The starting design was an 84-residue helical minibinder set against ribosome-binding factor A from Alphaproteobacteria.

Target: MNKIIMSELLYQVRVDVIEEVASEVRKRNYKKLNKKISSILEEVKADLVCQYDAFKNFVLECEEQNEVNNPLYKWTKDTIENNLKKQKYLRSFTVYVEGEQLYEKKIADFLEHEIKNLNERKIIKINKYNSDPKNNPQPPKKYF

Starting binder: SGLTPEEEEIVADLEKKYGDALRAITVEYLQPIMEDRDLGRDYVKLVLIRKRTAGQPVDPATRALIDRLIALLTRHLDLWSELR

This is the structural model for those sequences.
Amino acid sequence: MNKIIMSELLYQVRVDVIEEVASEVRKRNYKKLNKKISSILEEVKADLVCQYDAFKNFVLECEEQNEVNNPLYKWTKDTIENNLKKQKYLRSFTVYVEGEQLYEKKIADFLEHEIKNLNERKIIKINKYNSDPKNNPQPPKKYF
Amino acid sequence: SGLTPEEEEIVADLEKKYGDALRAITVEYLQPIMEDRDLGRDYVKLVLIRKRTAGQPVDPATRALIDRLIALLTRHLDLWSELR
């Protein structure tokens, strides 16, 4: 596989919203967030997934599989039980494309550009991340 | 199996590399994975194999293994982005 092609497949876009609309966005009711965002998402077969909900699902999967000694389980469970972090992640959403949280740079660029152009005040923050570990800080050692 | 010989080698190598983490209950199997800077490359290899083989006959055990490896690596990639 080509190194350049591989590095272009690990992108994701995250969107933080104001608290007042977060619960409706969690239910995939985007109308209260912005009337145009659904057509942007639909163009690339995307939806918004709440980060708190994704972490909770991971915790529940670990408990179902009896993987509770897993450091990732412990870290994620601590995160969703910390009130300050929980409130942050209840308002934070990852764009999933065709059910996948990582996708090519072109799609991430499209999402970032179109969502920014909405100029929606209920959207506090839009970030595009390259999730290649070479571009991100390492996890804290305390969870090992 | 439904995979090319190159793809079979990739899946076998990644099962060897991450298989203990799929079965692991201890920190010593997970910490090397979380520090591995090649996680993204391994994820992409598996995703490209899954995409190429979509809708084709692939041994069900092999398909399940590919899906479990992708899920494992996705969790670790997401965890790293959380720490930004």
């Amino acid at each position: 596989m080509n190194k350049i092609i591989m590095s272009e497949l690990l992108y994701q876009v995250r969107v933080d919203v104001i608290e007042e609309v977060a619960s409706e966005v969690r239910k995939r009711n985007y109308k209260k967030l912005n009337k145009k965002i659904s057509s942007i998402l639909e163009e690339v077969k995307a939806d918004l997934v709440c980060q708190y909900d994704a972490f909770k699902n991971f915790v529940l999967e670990c408990e179902e599989q009896n993987e509770v000694n897993n450091p990732l389980y412990k870290w994620t469970k601590d995160t969703i039980e910390n009130n300050l972090k929980k409130q942050k992640y209840l308002r934070s959403f990852t764009v999933y494309v065709e059910g996948e949280q990582l996708y090519e740079k072109k799609i991430a660029d499209f999402l970032e550009h179109e969502i920014k152009n909405l100029n929606e005040r209920k959207i506090i923050k839009i970030n595009k991340y390259n999730s290649d570990p070479k571009n991100n800080p390492q996890p804290p050692k305390k969870y090992f | 199996s439904g995979l090319t010989p190159e793809e079979e080698e990739i899946v076998a190598d990644l099962e060897k590399k991450y298989g203990d983490a799929l079965r692991a209950i201890t920190v010593e199997y997970l910490q090397p994975i979380m520090e591995d800077r090649d996680l993204g490359r391994d994820y992409v290899k598996l995703v490209l194999i899954r995409k190429r083989t979509a809708g084709q006959p692939v041994d069900p055990a092999t398909r399940a293994l590919i899906d479990r490896l992708i899920a494992l690596l996705t969790r670790h990639l997401d965890l790293w982005s959380e720490l930004r």

Every structure and effect on binding described here was predicted by computation, not measured.

The binder's second helix lay against target P71, L72 and F144, and its third against the target's N-terminal residues. Its fourth helix and tail reached from target F55, F58 and W75 to target R14, L102 and the proline-rich loop spanning P133 to P139. Each step altered the baseline, the best binder up to that point.

The first step was V27N/E35I, in the second helix, where V27 rested on target F144 and E35 grazed target Q138. The modelled interface deteriorated. The variant could not be placed reliably, so its contacts were unknown. Losing a nonpolar contact may have mattered, but neither substitution was tested alone.

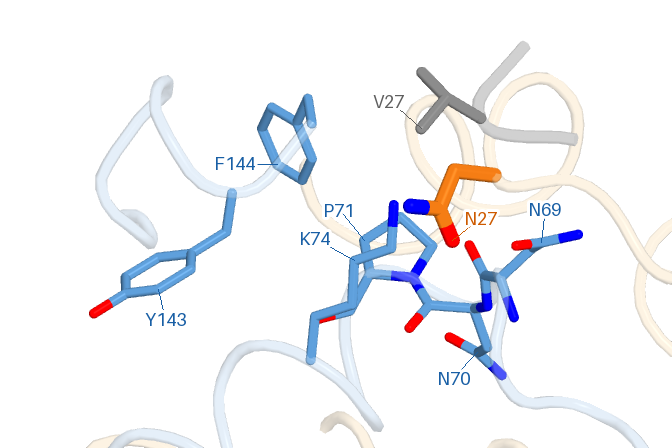
V27N overlaid on the baseline pose near target N69, P71 and F144, with the old side chain gray, the new one orange and target residues blue. Each close-up shows one of several predicted models, with close polar atoms joined by dashes; the description keeps to bonds found in a majority of the models.

R75D reversed the charge of a fourth-helix residue that lay against target F58. It was predicted to destabilize the complex, and again no dependable pose emerged. Aspartate was probably too short to cover the ring, and nearby target E61 may have repelled it.

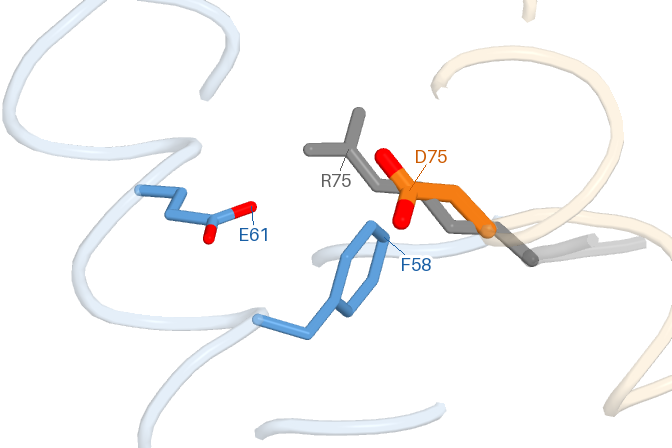
R75D overlaid on the baseline pose beside target F58 and E61.

R84F replaced the binder's terminal arginine, which touched target Y129 and hydrogen-bonded to target N136. Predicted stability was essentially unchanged. The phenylalanine settled against target W75 and P137, apparently trading one set of contacts for another of similar worth.

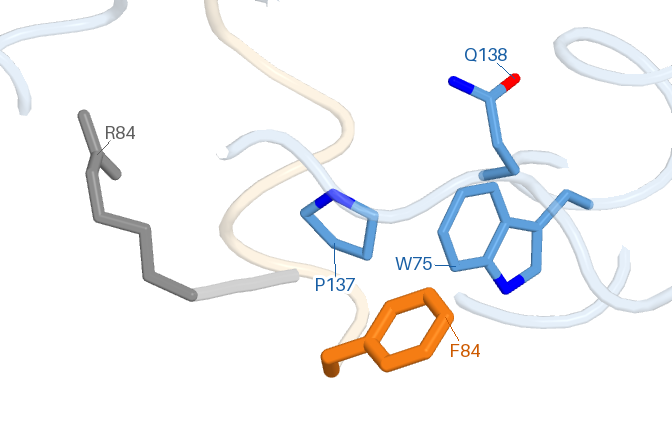
R84F near target W75, P137 and Q138, with the old binder overlaid on the new pose.

E82D shortened a fourth-helix side chain that contacted target F55 and hydrogen-bonded to target Y89. The modelled interface held level. Aspartate left F55 but formed a salt bridge with target R14 and a hydrogen bond to target Q51, which plausibly compensated.

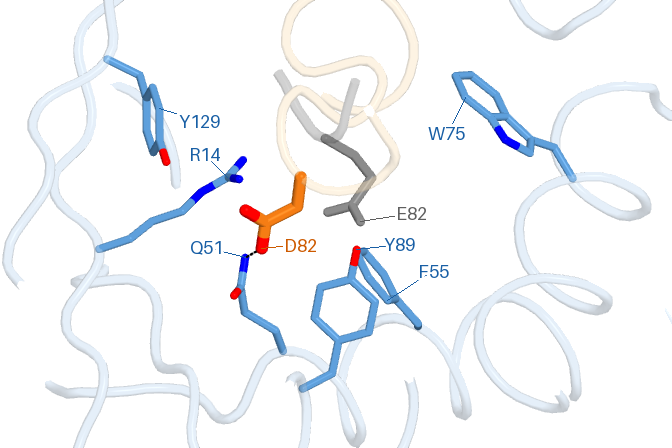
E82D among target R14, Q51, F55 and Y89.

L79F enlarged a fourth-helix residue nestled against target L72 and W75. This made little difference to predicted stability. The ring kept both partners and reached target P139, while binder S81 met target Y129. The site seemed to accept extra bulk without rewarding it.

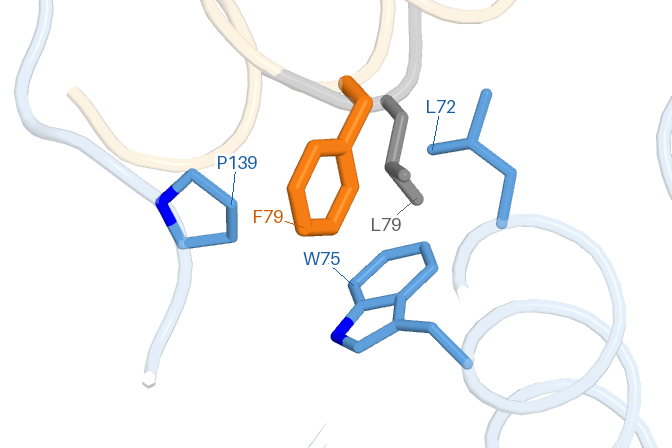
L79F beside target L72, W75 and P139.

In the second helix, Q31F replaced a glutamine that leaned on target F144. The modelled interface neither improved nor deteriorated. Phenylalanine touched the same residue, suggesting that glutamine already covered that ring adequately.

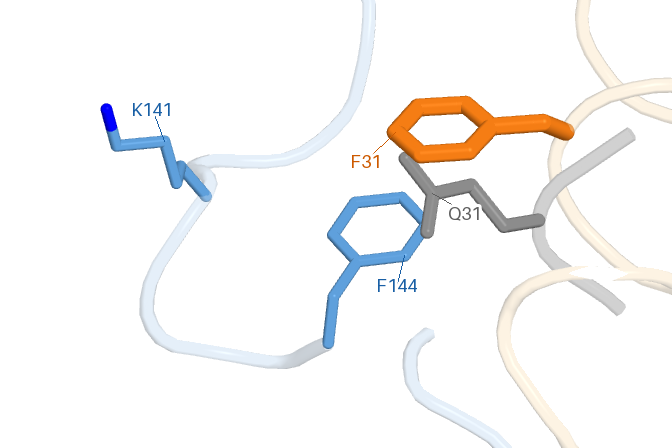
Q31F near target K141 and F144.

L48P put proline into the third helix, where leucine had touched target M1. The complex was predicted to be about as stable as before. Proline found no lasting partner, binder L79 left target L72, and binder R75 gained a salt bridge to target E67. Proline usually strains a helix, and the contacts did not clearly explain its tolerance here.

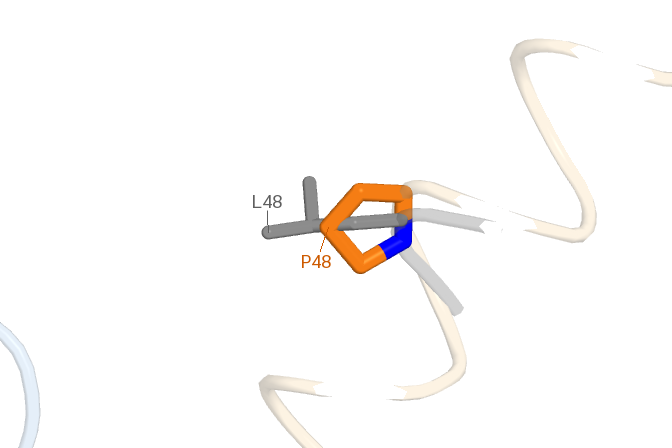
L48P with the old binder overlaid on the new pose and no target residue close enough to show.

M34S/L48R changed that leucine together with a second-helix methionine lying among target L72, P139 and F144. Once more the modelled interface was comparable to the baseline. S34 only brushed target Q138 and R48 made no persistent contact, but binder V47 now met target E100, perhaps offsetting part of the loss.

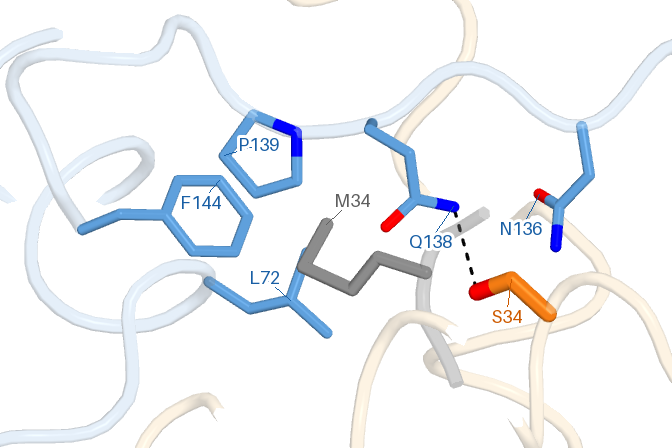
M34S near target L72, Q138, P139 and F144.

E82D/R84L revisited the glutamate beside target F55 and Y89 and the arginine beside target Y129 and N136. The pair left predicted stability where it was. D82 again formed a salt bridge with target R14, and L84 lay on target P137. Both positions appeared to allow several equivalent arrangements.

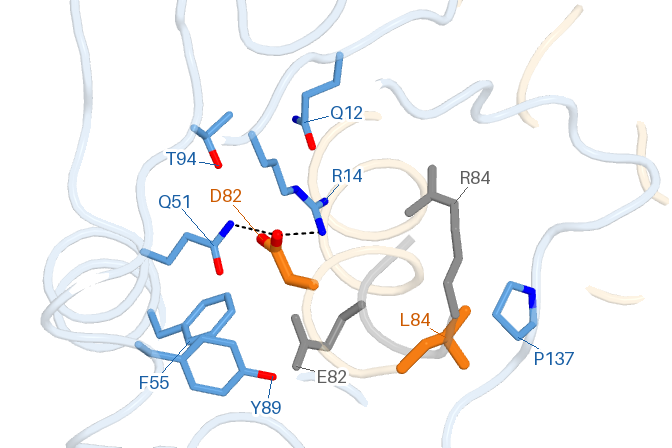
E82D/R84L with target R14, F55, Y89 and P137.

L83H altered a tail residue that only skimmed target W75 and P137. No appreciable change in stability was predicted. Histidine contacted target F55, W75 and T79 and hydrogen-bonded to target T76, while binder Q31 lost target F144. The cost of burying a polar ring may have cancelled the gains. The starting design remained the baseline.

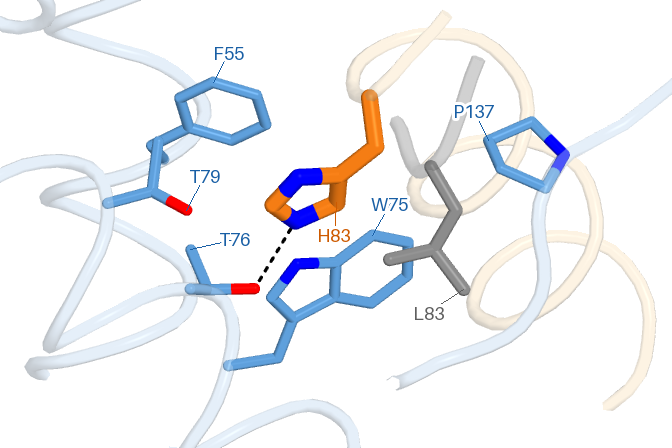
L83H among target F55, W75, T76 and T79, with the old binder overlaid on the new pose.

I25P changed a residue in the loop before the second helix that had no consistent contact with the target. The modelled interface improved, and this variant became the baseline. Proline rested against target E67, and the neighboring helix adjusted: binder V27 moved from target F144 to N69, and binder M34 took over from L30 on target P71. Binder L48 also reached target L9. Because proline restricts the backbone, it may have held the loop in a shape suited to this surface.

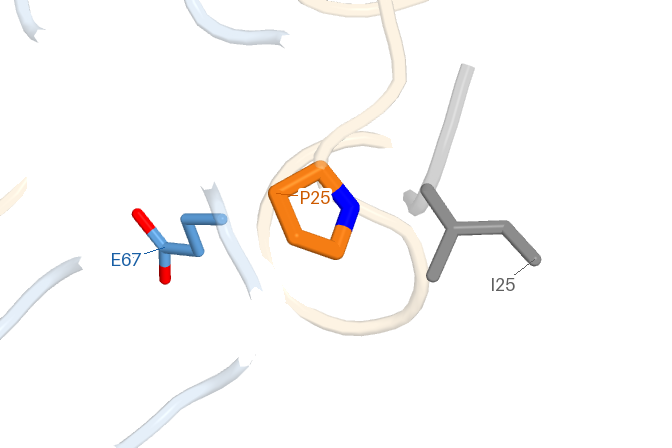
I25P beside target E67, with the old binder overlaid on the new pose.

W80R replaced a fourth-helix tryptophan that now touched target L72, W75, N136, Q138 and P139. Predicted stability scarcely moved, and tryptophan was retained. Arginine exchanged that broad packing for a hydrogen bond to the backbone of target P137. The contacts did not explain why this cost so little.

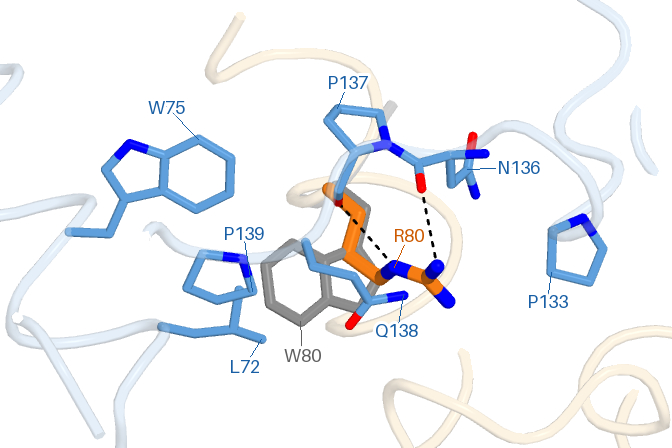
W80R among target L72, W75, P137 and P139.

D78V removed a fourth-helix carboxylate that hydrogen-bonded to target Q12 and lay against target Q101. The substitution was predicted to stabilize the complex and was carried forward. Valine kept Q101 and added target L102, while binder V27 shifted from target N69 to P71 and F144. A nonpolar side chain probably suited the neighboring leucine better than a charge that had to shed water.

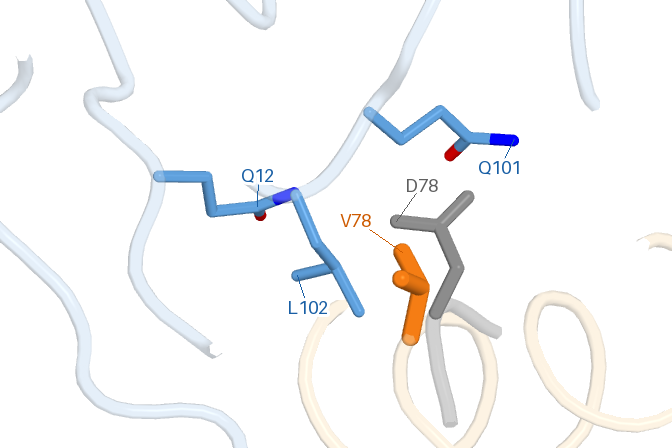
D78V beside target Q12, Q101 and L102.

L30I/R75K made conservative changes in the second and fourth helices. In the baseline, L30 touched target N70 and P71, while R75 lay on target F58 and formed a salt bridge with target E61. The modelled interface improved, so both substitutions were kept. I30 retained only P71 and K75 only F58, but binder P25 gained a backbone hydrogen bond with target N70, binder D38 a salt bridge with target K134, and binder W80 a contact with target N136. The benefit may have come from this wider settling and could not be assigned to either substitution.

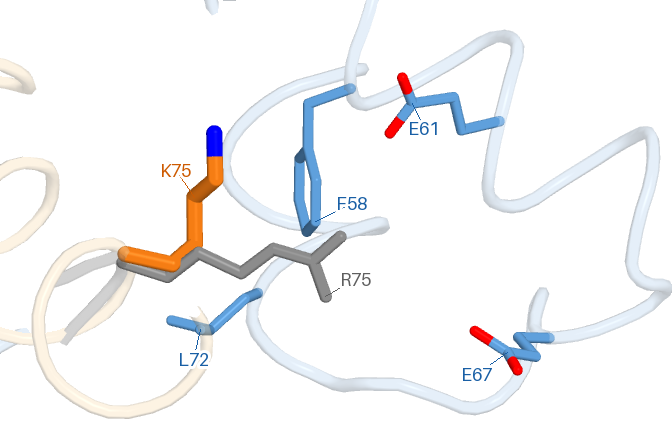
R75K near target F58, E61, E67 and L72.

S81M lengthened a fourth-helix residue that held target R14 through both side-chain and backbone hydrogen bonds. The change was predicted to destabilize the complex, and serine stayed. Methionine kept the backbone bond and touched target Y129, but binder W80 lost its hold on target P137, and binder E35 left target F144. Losing the hydroxyl and crowding the adjacent target loop were both plausible causes.

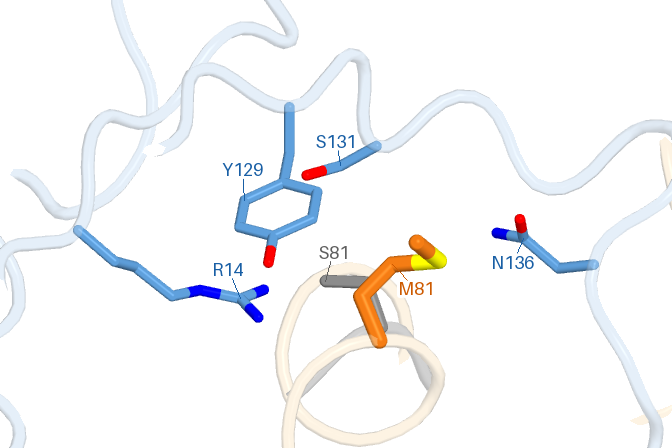
S81M among target R14, Y129, S131 and N136.

I30V trimmed the second-helix isoleucine that rested on target P71. The modelled interface improved, and valine entered the baseline. It touched the same proline, so the contacts offered no explanation, although a smaller side chain may have let the helix sit more comfortably.

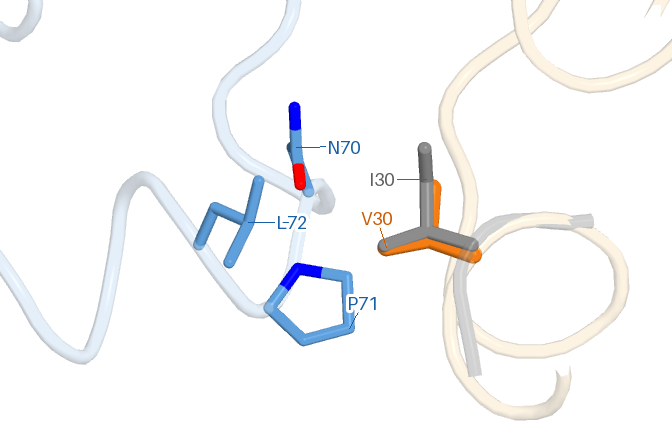
I30V beside target N70, P71 and L72.

R41K exchanged a third-helix arginine that lay on target M6, close to the like charge of target K134. Predicted stability was much the same, and arginine was kept. Lysine preserved both the packing and the positive charge, so any repulsion presumably persisted.

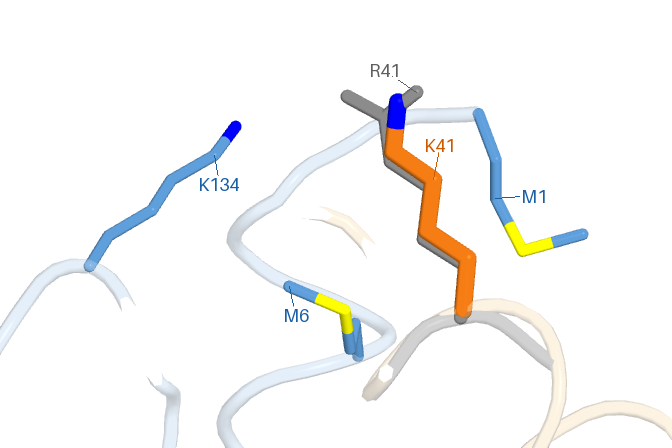
R41K near target M1, M6 and K134.

The best design overall carried I25P/L30V/R75K/D78V, and its confidently modelled interface was far better than that of the start.

Final binder: SGLTPEEEEIVADLEKKYGDALRAPTVEYVQPIMEDRDLGRDYVKLVLIRKRTAGQPVDPATRALIDRLIALLTKHLVLWSELR

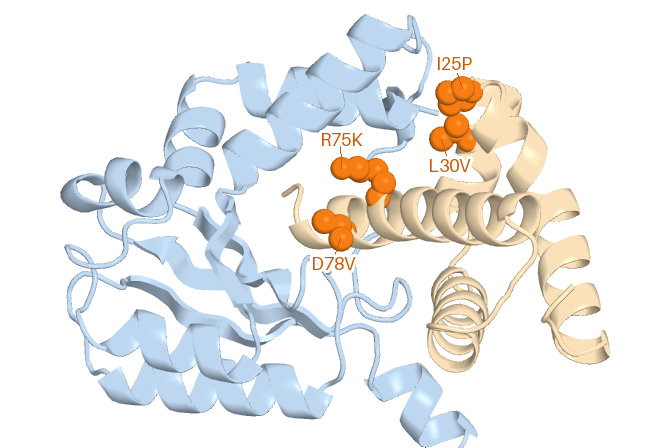
The final complex, with the target pale blue, the binder pale orange and the side chains that differ from the start as orange spheres.

Against this target, the predictions favored a binder with proline at position 25 beside target E67 and N70, a compact valine at 30 on target P71, and a nonpolar valine at 78 against target Q101 and L102. They also favored a long, positive side chain at 75 over target F58 and a small hydrogen-bonding serine at 81 beside target R14. Binder Y43, V44 and L77 supplied further nonpolar packing, and binder R50 paired with target E100, although these were never varied. Binder positions 31, 34, 41, 48, 79, 80 and 82 to 84 also lined the interface but accepted the replacements tried without a clear gain. The predictions argued against an acid at 75 or 78, a bulky residue such as methionine at 81, and the combination of asparagine at 27 with isoleucine at 35.